# Shaping a nanobody against a Chitinophaga antitoxin domain

The surface this nanobody covers is mostly helical, with loops at its edges, and mixes hydrophobic side chains with polar and charged ones. It belongs to the antitoxin Xre/MbcA/ParS-like toxin-binding domain-containing protein of Chitinophaga cymbidii. All structures and binding outcomes here are computed, not measured.

Target sequence: MEILNHVDKRISKDQLVELKDVICLSYQEIAELLDLTDRTLYLKKSGEVFSVSVSDHLYSLAYLYSSVYRAFMNKARADKWMRRPSKAFRNKTPLALCNTNIGMLAVEEELKRLKMGIY

Starting nanobody: QVQLVESGGGLVQAGGSLRLSCAASGSITSIFRMGWYRQAPGKQRELVAAIMFFSRTYYADSVKGRFTLSRDNAKNTVYLQMNSLKPEDTAVYYCNVESIGDYWGQGTQVTVSS

This is the structural model for those sequences.
């Protein structure tokens, strides 16, 4: 896994905004995933960096979305899947589970089952 | 539809340098990784260098300090500067882009003579 080989680096607000826009989240949505208020996120200065734990969360989120996009080969279908409530997640969306690392692992496991046709 | 065009390969003496380029054409969205793989005869394809999301770079141990990866976002082009080349660097070098799909170039031959 390429993620495990990375040098640990803190993520800037500019880099968060780049990811947010690529995966089509609002400020409110990504703030909720990071356990921040959207006001706290909005007030952070352009070059200012996040904590190590928030930065690691953002790396994990980017990796997960890369996997989802590869699985669907279609951004619209991938984005829709991330926002569709699922019985496998007690009627929560995959995106709603991405507020924790354990939740993101559960999403990745469900993605694998979908690709294999097992569920 | 994404097409990747590699260039810059060729024959070079040991200790020399080459610069590979990979230009992406078409509509590319949501790029998560761009980089270079290589495959020597009789060996499996291996990752040489990559730029990941958030501009993190990876280099294989065998090329660290000798190879430098860079990106020109305006041209959708990635470059691999290869210095202090060794015969063991001889391989076909493939450009790779991970985005919505997984895209590969056709490969460019690099041959390093002793």
């Amino acid at each position: 896994m390429e993620i495990l080989n990375h040098v640990d680096k803190r993520i800037s607000k500019d880099q968060l905004v780049e990811l947010k826009d690529v995966i089509c989240l609002s400020y409110q949505e990504i703030a909720e995933l990071l356990d921040l208020t959207d006001r706290t996120l909005y007030l952070k200065k352009s070059g200012e960096v996040f904590s190590v734990s928030v930065s690691d969360h953002l790396y994990s989120l980017a990796y997960l979305y890369s996997s989802v996009y590869r699985a669907f080969m279609n951004k619209a279908r991938a984005d829709k899947w991330m926002r569709r409530p699922s019985k496998a997640f007690r009627n929560k969306t995959p995106l709603a589970l991405c507020n924790t690392n354990i939740g993101m692992l559960a999403v990745e496991e469900e993605l694998k089952r979908l690709k294999m046709g097992i569920y | 539809q994404v097409q990747l065009v590699e260039s810059g390969g060729g024959l070079v003496q040991a200790g020399g340098s080459l610069r590979l380029s990979c230009a992406a054409s078409g509509s590319i969205t949501s790029i998560f990784r761009m980089g270079w793989y290589r495959q020597a005869p009789g060996k499996q394809r291996e990752l040489v260098a990559a730029i990941m999301f958030f501009s993190r770079t990876y280099y294989a141990d065998s090329v660290k300090g000798r190879f430098t990866l860079s990106r020109d976002n305006a041209k959708n082009t990635v470059y691999l500067q290869m210095n202090s080349l060794k015969p063991e660097d001889t391989a076909v070098y493939y450009c790779n882009v991970e985005s919505i799909g997984d895209y590969w170039g056709q490969g460019t031959q690099v041959t390093v003579s002793s």

Residues are numbered sequentially along each chain, not by an antibody scheme. Each round applies changes to the running best, initially the starting nanobody, and is judged against it.

## Contacts across the three CDRs

Round 1 makes Ser55Gly/Ile100Val, and predicted affinity rises. Position 55 in CDR2 has no stable contact before or after. In CDR3, the shorter Val100 keeps Ile100's packing against the target's Met73, Asn74 and Lys75 but loses Tyr69. These contacts do not explain the gain, and both changes carry forward.

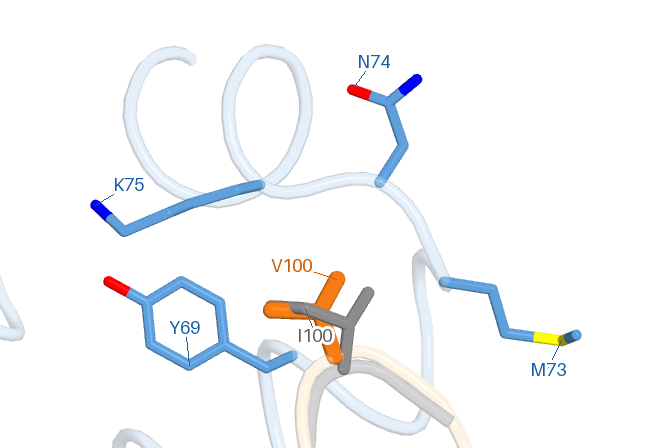
Ile100Val beside target Tyr69, Met73, Asn74 and Lys75, with the old side chain gray, the new one orange and target residues blue. The close-ups each come from a single predicted structure, whose polar contacts are dashed; the text goes by what most predictions agree on, which may be fewer bonds.

With Phe54Tyr/Glu98Asp in round 2, predicted binding is much weaker, and the complex cannot be modelled reliably. In the running best, CDR2's Phe54 nestles among target Ile11, Gln15, Leu19, Leu58 and Tyr59, while CDR3's Glu98 forms a salt bridge with target Arg70. A hydroxyl may not suit that largely hydrophobic pocket, or the shorter acid may not reach. Neither change is kept.

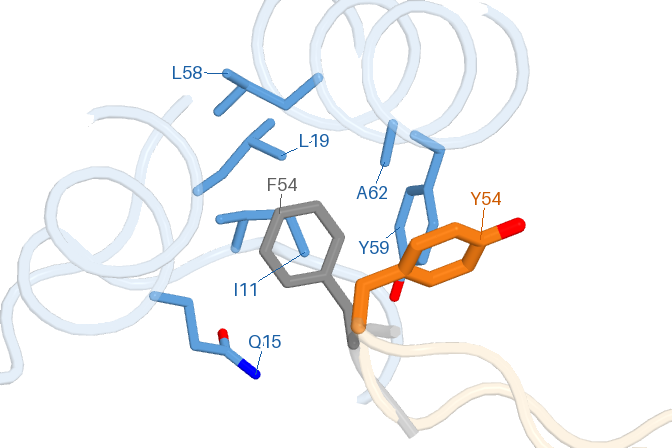
Phe54Tyr laid onto the earlier design's pose, among target Ile11, Gln15, Leu19, Leu58, Tyr59 and Ala62.

Round 3, Ser30Ala/Thr57Ile/Tyr58Asn/Ser99Ala, is predicted to boost binding. Position 30 in CDR1 still only brushes target Val22, position 99 grazes target Tyr69 and Arg70, and positions 57 and 58 make no lasting contact. Elsewhere, the binder's Phe54 gains a hydrogen bond involving backbone with target Gln15, and its Asp102 settles against Arg70. The benefit may be indirect and cannot be assigned to one change. All four enter the running best.

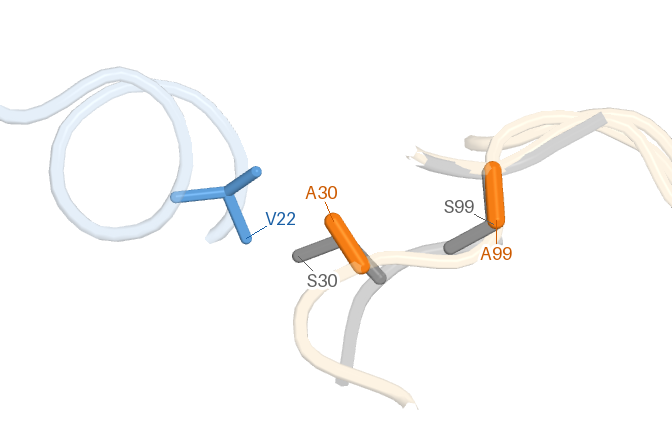
Ser99Ala and Ser30Ala, shown with target Val22.

Arg33Met/Val100Ile, in round 4, leaves predicted affinity about the same. Neither residue at CDR1 position 33 engages the target. Val100, which by now reaches target Tyr69 again, and Ile100 cover the same patch, suggesting that either branched side chain fits. The binder's Phe32 picks up target Ala62, but the running best stands.

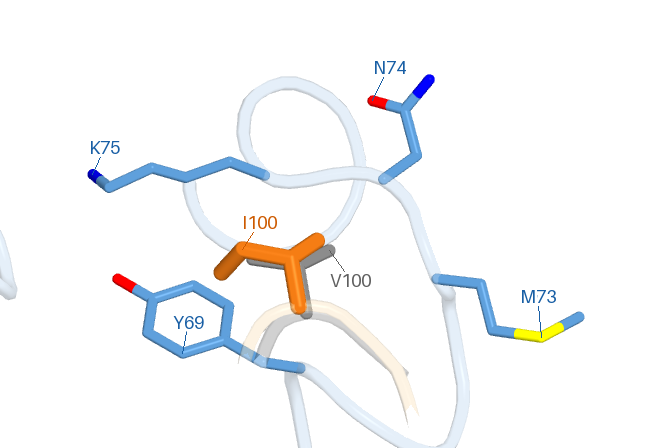
Val100Ile against target Tyr69, Met73, Asn74 and Lys75.

## CDR2 and the surface around target Tyr59

Round 5 introduces Phe54Leu/Arg56Phe/Asn58Arg/Gly101Asn, and predicted affinity falls sharply, with no dependable placement of the binder. The changes remove the pocket-filling ring at 54, along with Arg56, which pairs with target Asp8 and hydrogen-bonds to the backbone of target Asn5. The binder's Asn58 has no steady partner, and Gly101 lies lightly against target Tyr69, Arg70 and Met73. The effects cannot be separated, and the set is dropped.

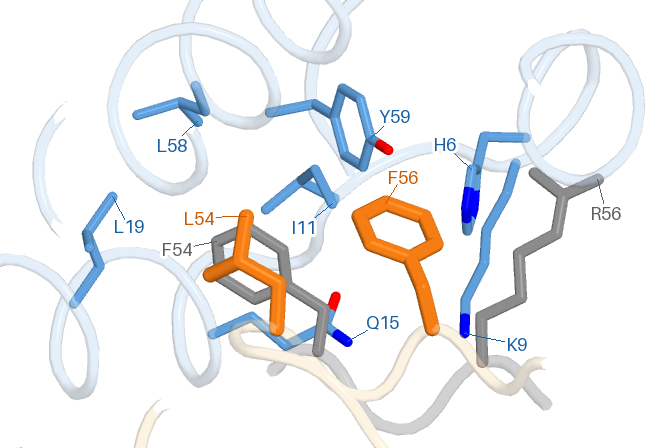
Phe54Leu and Arg56Phe near target His6, Lys9, Ile11, Gln15, Leu19, Leu58 and Tyr59.

In round 6, Met52Asp is predicted to boost binding greatly. Met52 has no stable contact, and Asp52 only skims target Tyr59. The binder's Phe32 gains packing on target Ile23, while Arg56 loses its salt bridge to Asp8. A short, polar residue may help CDR2 and its neighbors settle, though the contacts hardly account for so large an effect. Asp52 joins the running best.

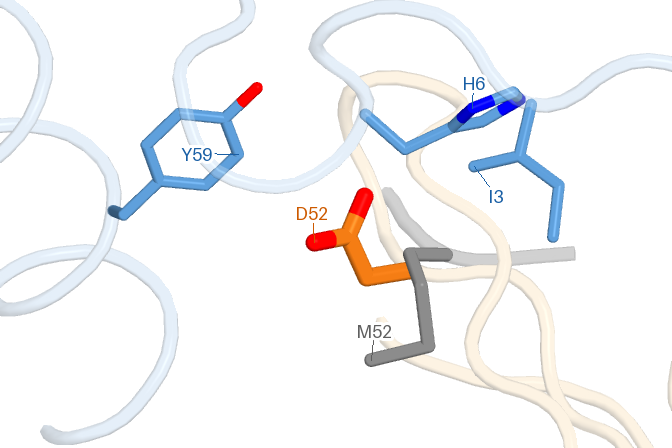
Met52Asp near target Ile3, His6 and Tyr59.

Round 7 tries Ile57Val, and predicted binding is essentially unchanged. Trimming a carbon from this CDR2 residue removes only a glancing contact with target His6, which apparently contributes little. Ile57 stays.

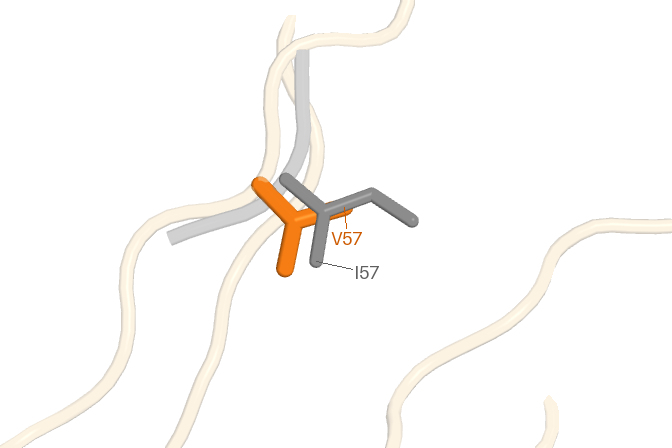
Ile57Val, with no target residue close enough to be drawn.

## The helical face under CDR1 and CDR2

After Phe32Leu in round 8, predicted affinity falls steeply. In CDR1, Phe32 spans target Val22 and Ile23 on one side and Ser66 and Tyr69 on the other. Leu32 keeps the latter pair and adds Tyr65, but loses Val22 and Ile23, and the binder's Ala30 also leaves Val22. Leucine is hydrophobic, yet seems too small to bridge these helices. Phe32 is retained.

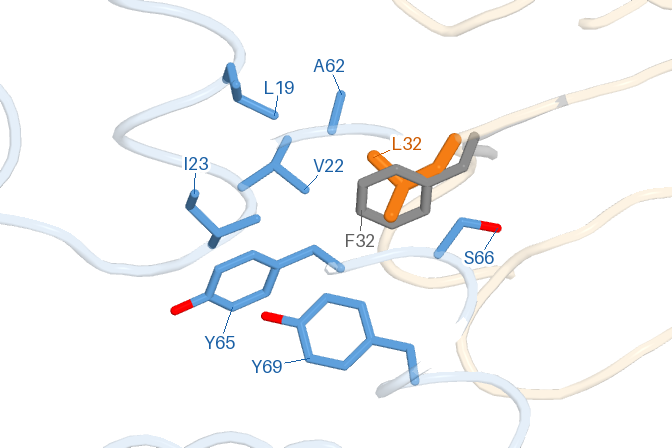
Phe32Leu among target Val22, Ile23, Tyr65, Ser66 and Tyr69.

Round 9 makes Phe32Tyr/Phe53Trp, and predicted binding is far weaker. The binder shifts, leaving Tyr32 without a steady contact. Trp53 in CDR2 keeps Phe53's contacts with target Glu18 and Val22 but loses Leu19. The binder's Ile31 moves onto Leu19, Ile23 and Ser66, while Ala30 loses Val22 and Glu98 loses a hydrogen bond to Ser66. One or both enlarged side chains may fit poorly, and neither is adopted.

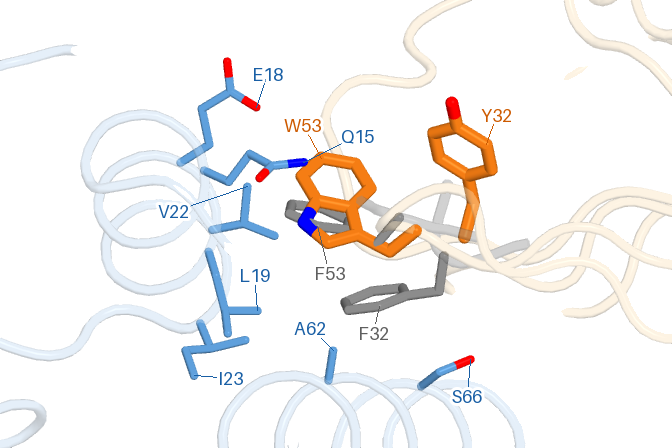
Phe53Trp and Phe32Tyr with target Glu18, Leu19, Val22, Ile23 and Ser66.

Phe32Tyr/Phe53His/Val100Ala/Gly101Arg, round 10, is predicted to diminish binding severely, and no trustworthy pose emerges. Both phenylalanine sites become more polar, and alanine offers less surface to the target's Met73 patch. Arginine replaces Gly101, whose backbone hydrogen-bonds to that of target Tyr69, a close approach that may leave little room for a side chain. Any of these could contribute, and all are discarded.

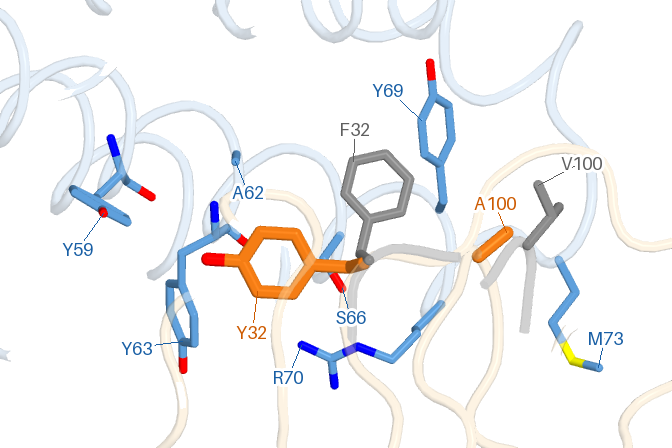
Phe32Tyr and Val100Ala laid onto the earlier design's pose, near target Ala62, Ser66, Tyr69, Arg70 and Met73.

Round 11 tests Phe54Tyr alone, and predicted affinity falls a long way. Tyr54 still meets target Ile11, Gln15, Leu58, Tyr59 and Ala62, but loses Leu19 and the hydrogen bond to Gln15. The binder's Val100 also slips off Tyr69. The hydroxyl probably keeps the ring from seating properly, which could also explain round 2 without involving Glu98Asp. Phe54 remains.

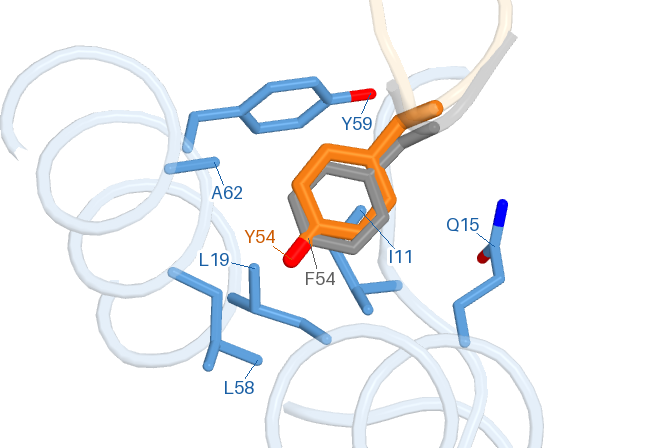
Phe54Tyr among target Ile11, Gln15, Leu19, Leu58, Tyr59 and Ala62.

For Ala30Gln/Phe32Ile in round 12, predicted binding is much weaker. The pose shifts, and Gln30 reaches target Lys75 as well as Val22. Ile32 holds only Ser66, giving up Val22, Ile23 and Tyr69, and Val100 loses Tyr69 too. This echoes the loss of the ring in round 8, although Gln30 may share the blame. The running best is unaltered.

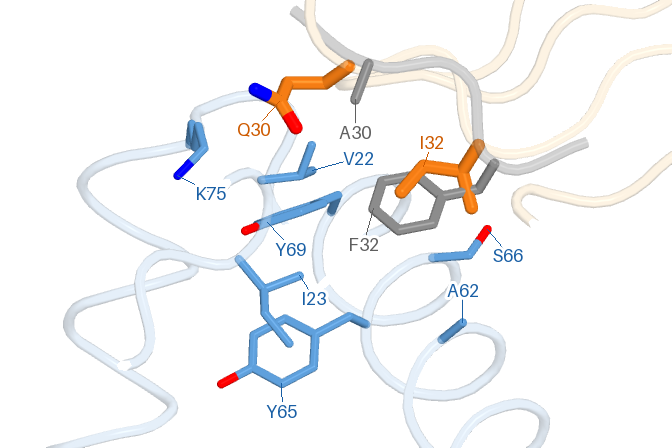
Phe32Ile and Ala30Gln with target Val22, Ile23, Ser66, Tyr69 and Lys75.

## CDR2, CDR3 and the edges of the site

Round 13 brings Phe54Ser/Tyr59Leu/Ala99Tyr/Tyr103Ile, and predicted affinity falls heavily. The nanobody docks differently: Ser54 lies against target Asn5, outside the pocket, and Tyr99 meets target Val22, whereas Ala99 grazed Tyr69 and Arg70. Binder positions 59 and 103 have no stable contacts in either design. Losing the ring at 54 is a plausible cause, though it is not isolated here. None of the changes is kept.

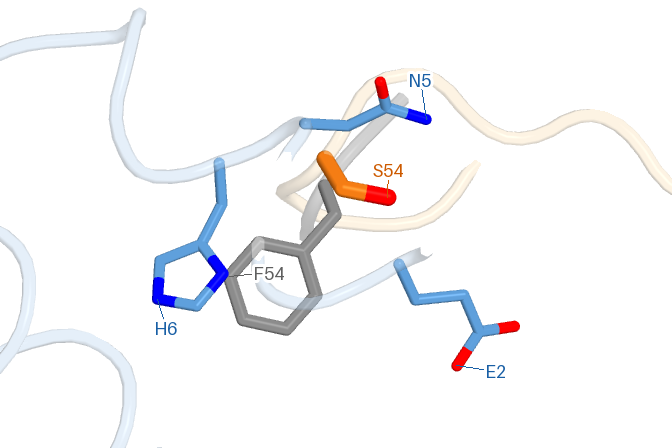
Phe54Ser, with the old binder laid onto the new pose, near target Glu2, Asn5 and His6.

Asp52Glu/Tyr59Gln, both in the binder's CDR2, is predicted to diminish binding in round 14. Glu52 loses the light contact with the target's own Tyr59, and binder position 59 still has no steady partner. As the pose shifts, Ala30 trades target Val22 for Tyr69, and Phe32 trades Ile23 for Ala62 and Tyr65. Side-chain length at 52 may matter as well as charge, but either change could be responsible. Both are set aside.

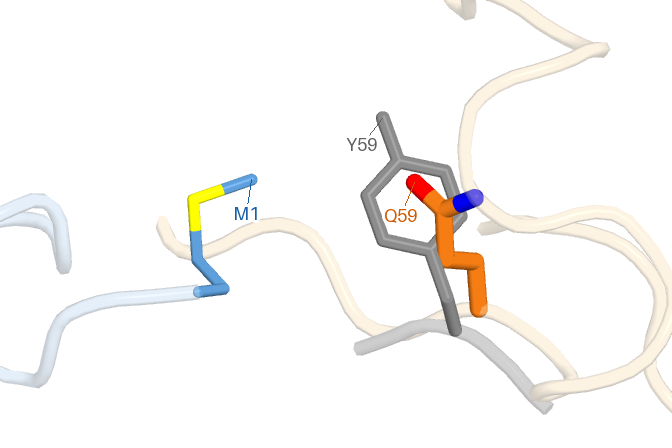
The binder's Tyr59Gln, shown with target Met1.

Round 15, Asp102Ser, makes no appreciable difference to predicted affinity. Both residues at this CDR3 position rest against target Arg70, so the negative charge appears dispensable, perhaps because Glu98 already pairs with that arginine. The running best keeps Asp102.

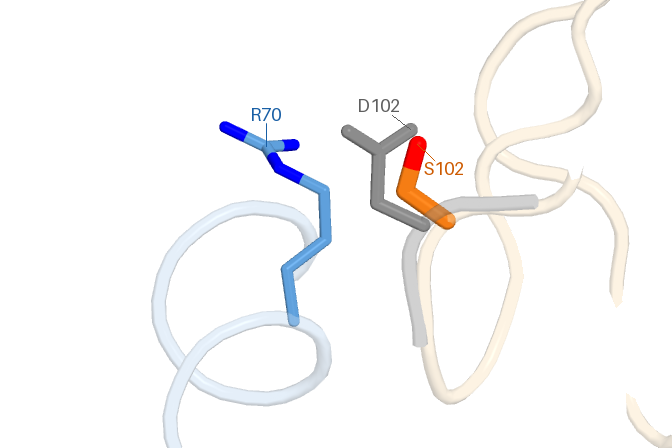
Asp102Ser beside target Arg70.

With Phe54Leu alone in round 16, predicted binding is far weaker. Leu54 keeps target Ile11, Tyr59 and Gln15, including the hydrogen bond, but no longer reaches Leu19, Leu58 or Ala62. Asp52 gains a hydrogen bond to target Tyr59 and Arg56 meets target Lys9, without compensating. Leucine apparently underfills the pocket and, like tyrosine, misses Leu19. It is not adopted.

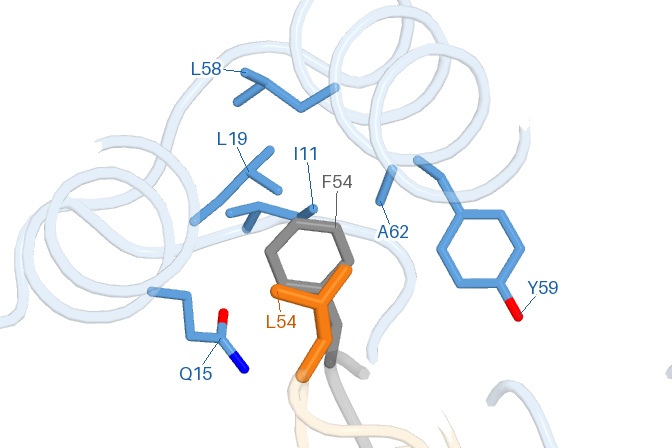
Phe54Leu among target Ile11, Gln15, Leu19, Leu58, Tyr59 and Ala62.

## What this surface asks of a binder

The overall best is the round 6 design, carrying Ser30Ala/Met52Asp/Ser55Gly/Thr57Ile/Tyr58Asn/Ser99Ala/Ile100Val. Its interface is modelled with confidence, and its predicted binding is far stronger than the starting nanobody's.

Final nanobody: QVQLVESGGGLVQAGGSLRLSCAASGSITAIFRMGWYRQAPGKQRELVAAIDFFGRINYADSVKGRFTLSRDNAKNTVYLQMNSLKPEDTAVYYCNVEAVGDYWGQGTQVTVSS

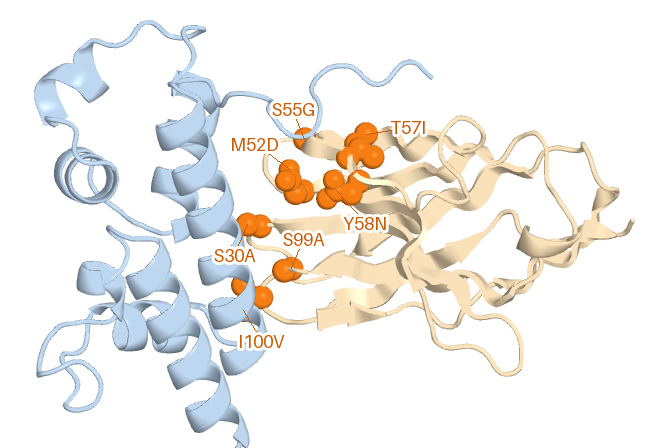
The whole final complex, with the target pale blue, the binder pale orange and side chains that differ from the start as orange spheres.

The predictions favor phenylalanine at binder position 54, filling the target pocket around Leu19 and Leu58, and at 32, bridging target Val22 and Ile23 to Ser66 and Tyr69. They also support keeping Phe53 over target Glu18, Leu19 and Val22, though it is never changed alone.

In CDR3, the favored design has Glu98 pairing with target Arg70 and hydrogen-bonding to Ser66, and Gly101 meeting the backbone of Tyr69, although neither is tested separately. Valine or isoleucine at 100 suits the patch from Tyr69 to Lys75. In CDR2, the short, acidic Asp52 is strongly preferred to methionine despite little direct contact, while positions 57 and 102 tolerate modest changes.

Above all, the predictions argue against disturbing the rings at 32 and 54. Every variant that makes either one smaller, aliphatic or hydroxylated has much weaker predicted binding, even when new contacts form elsewhere.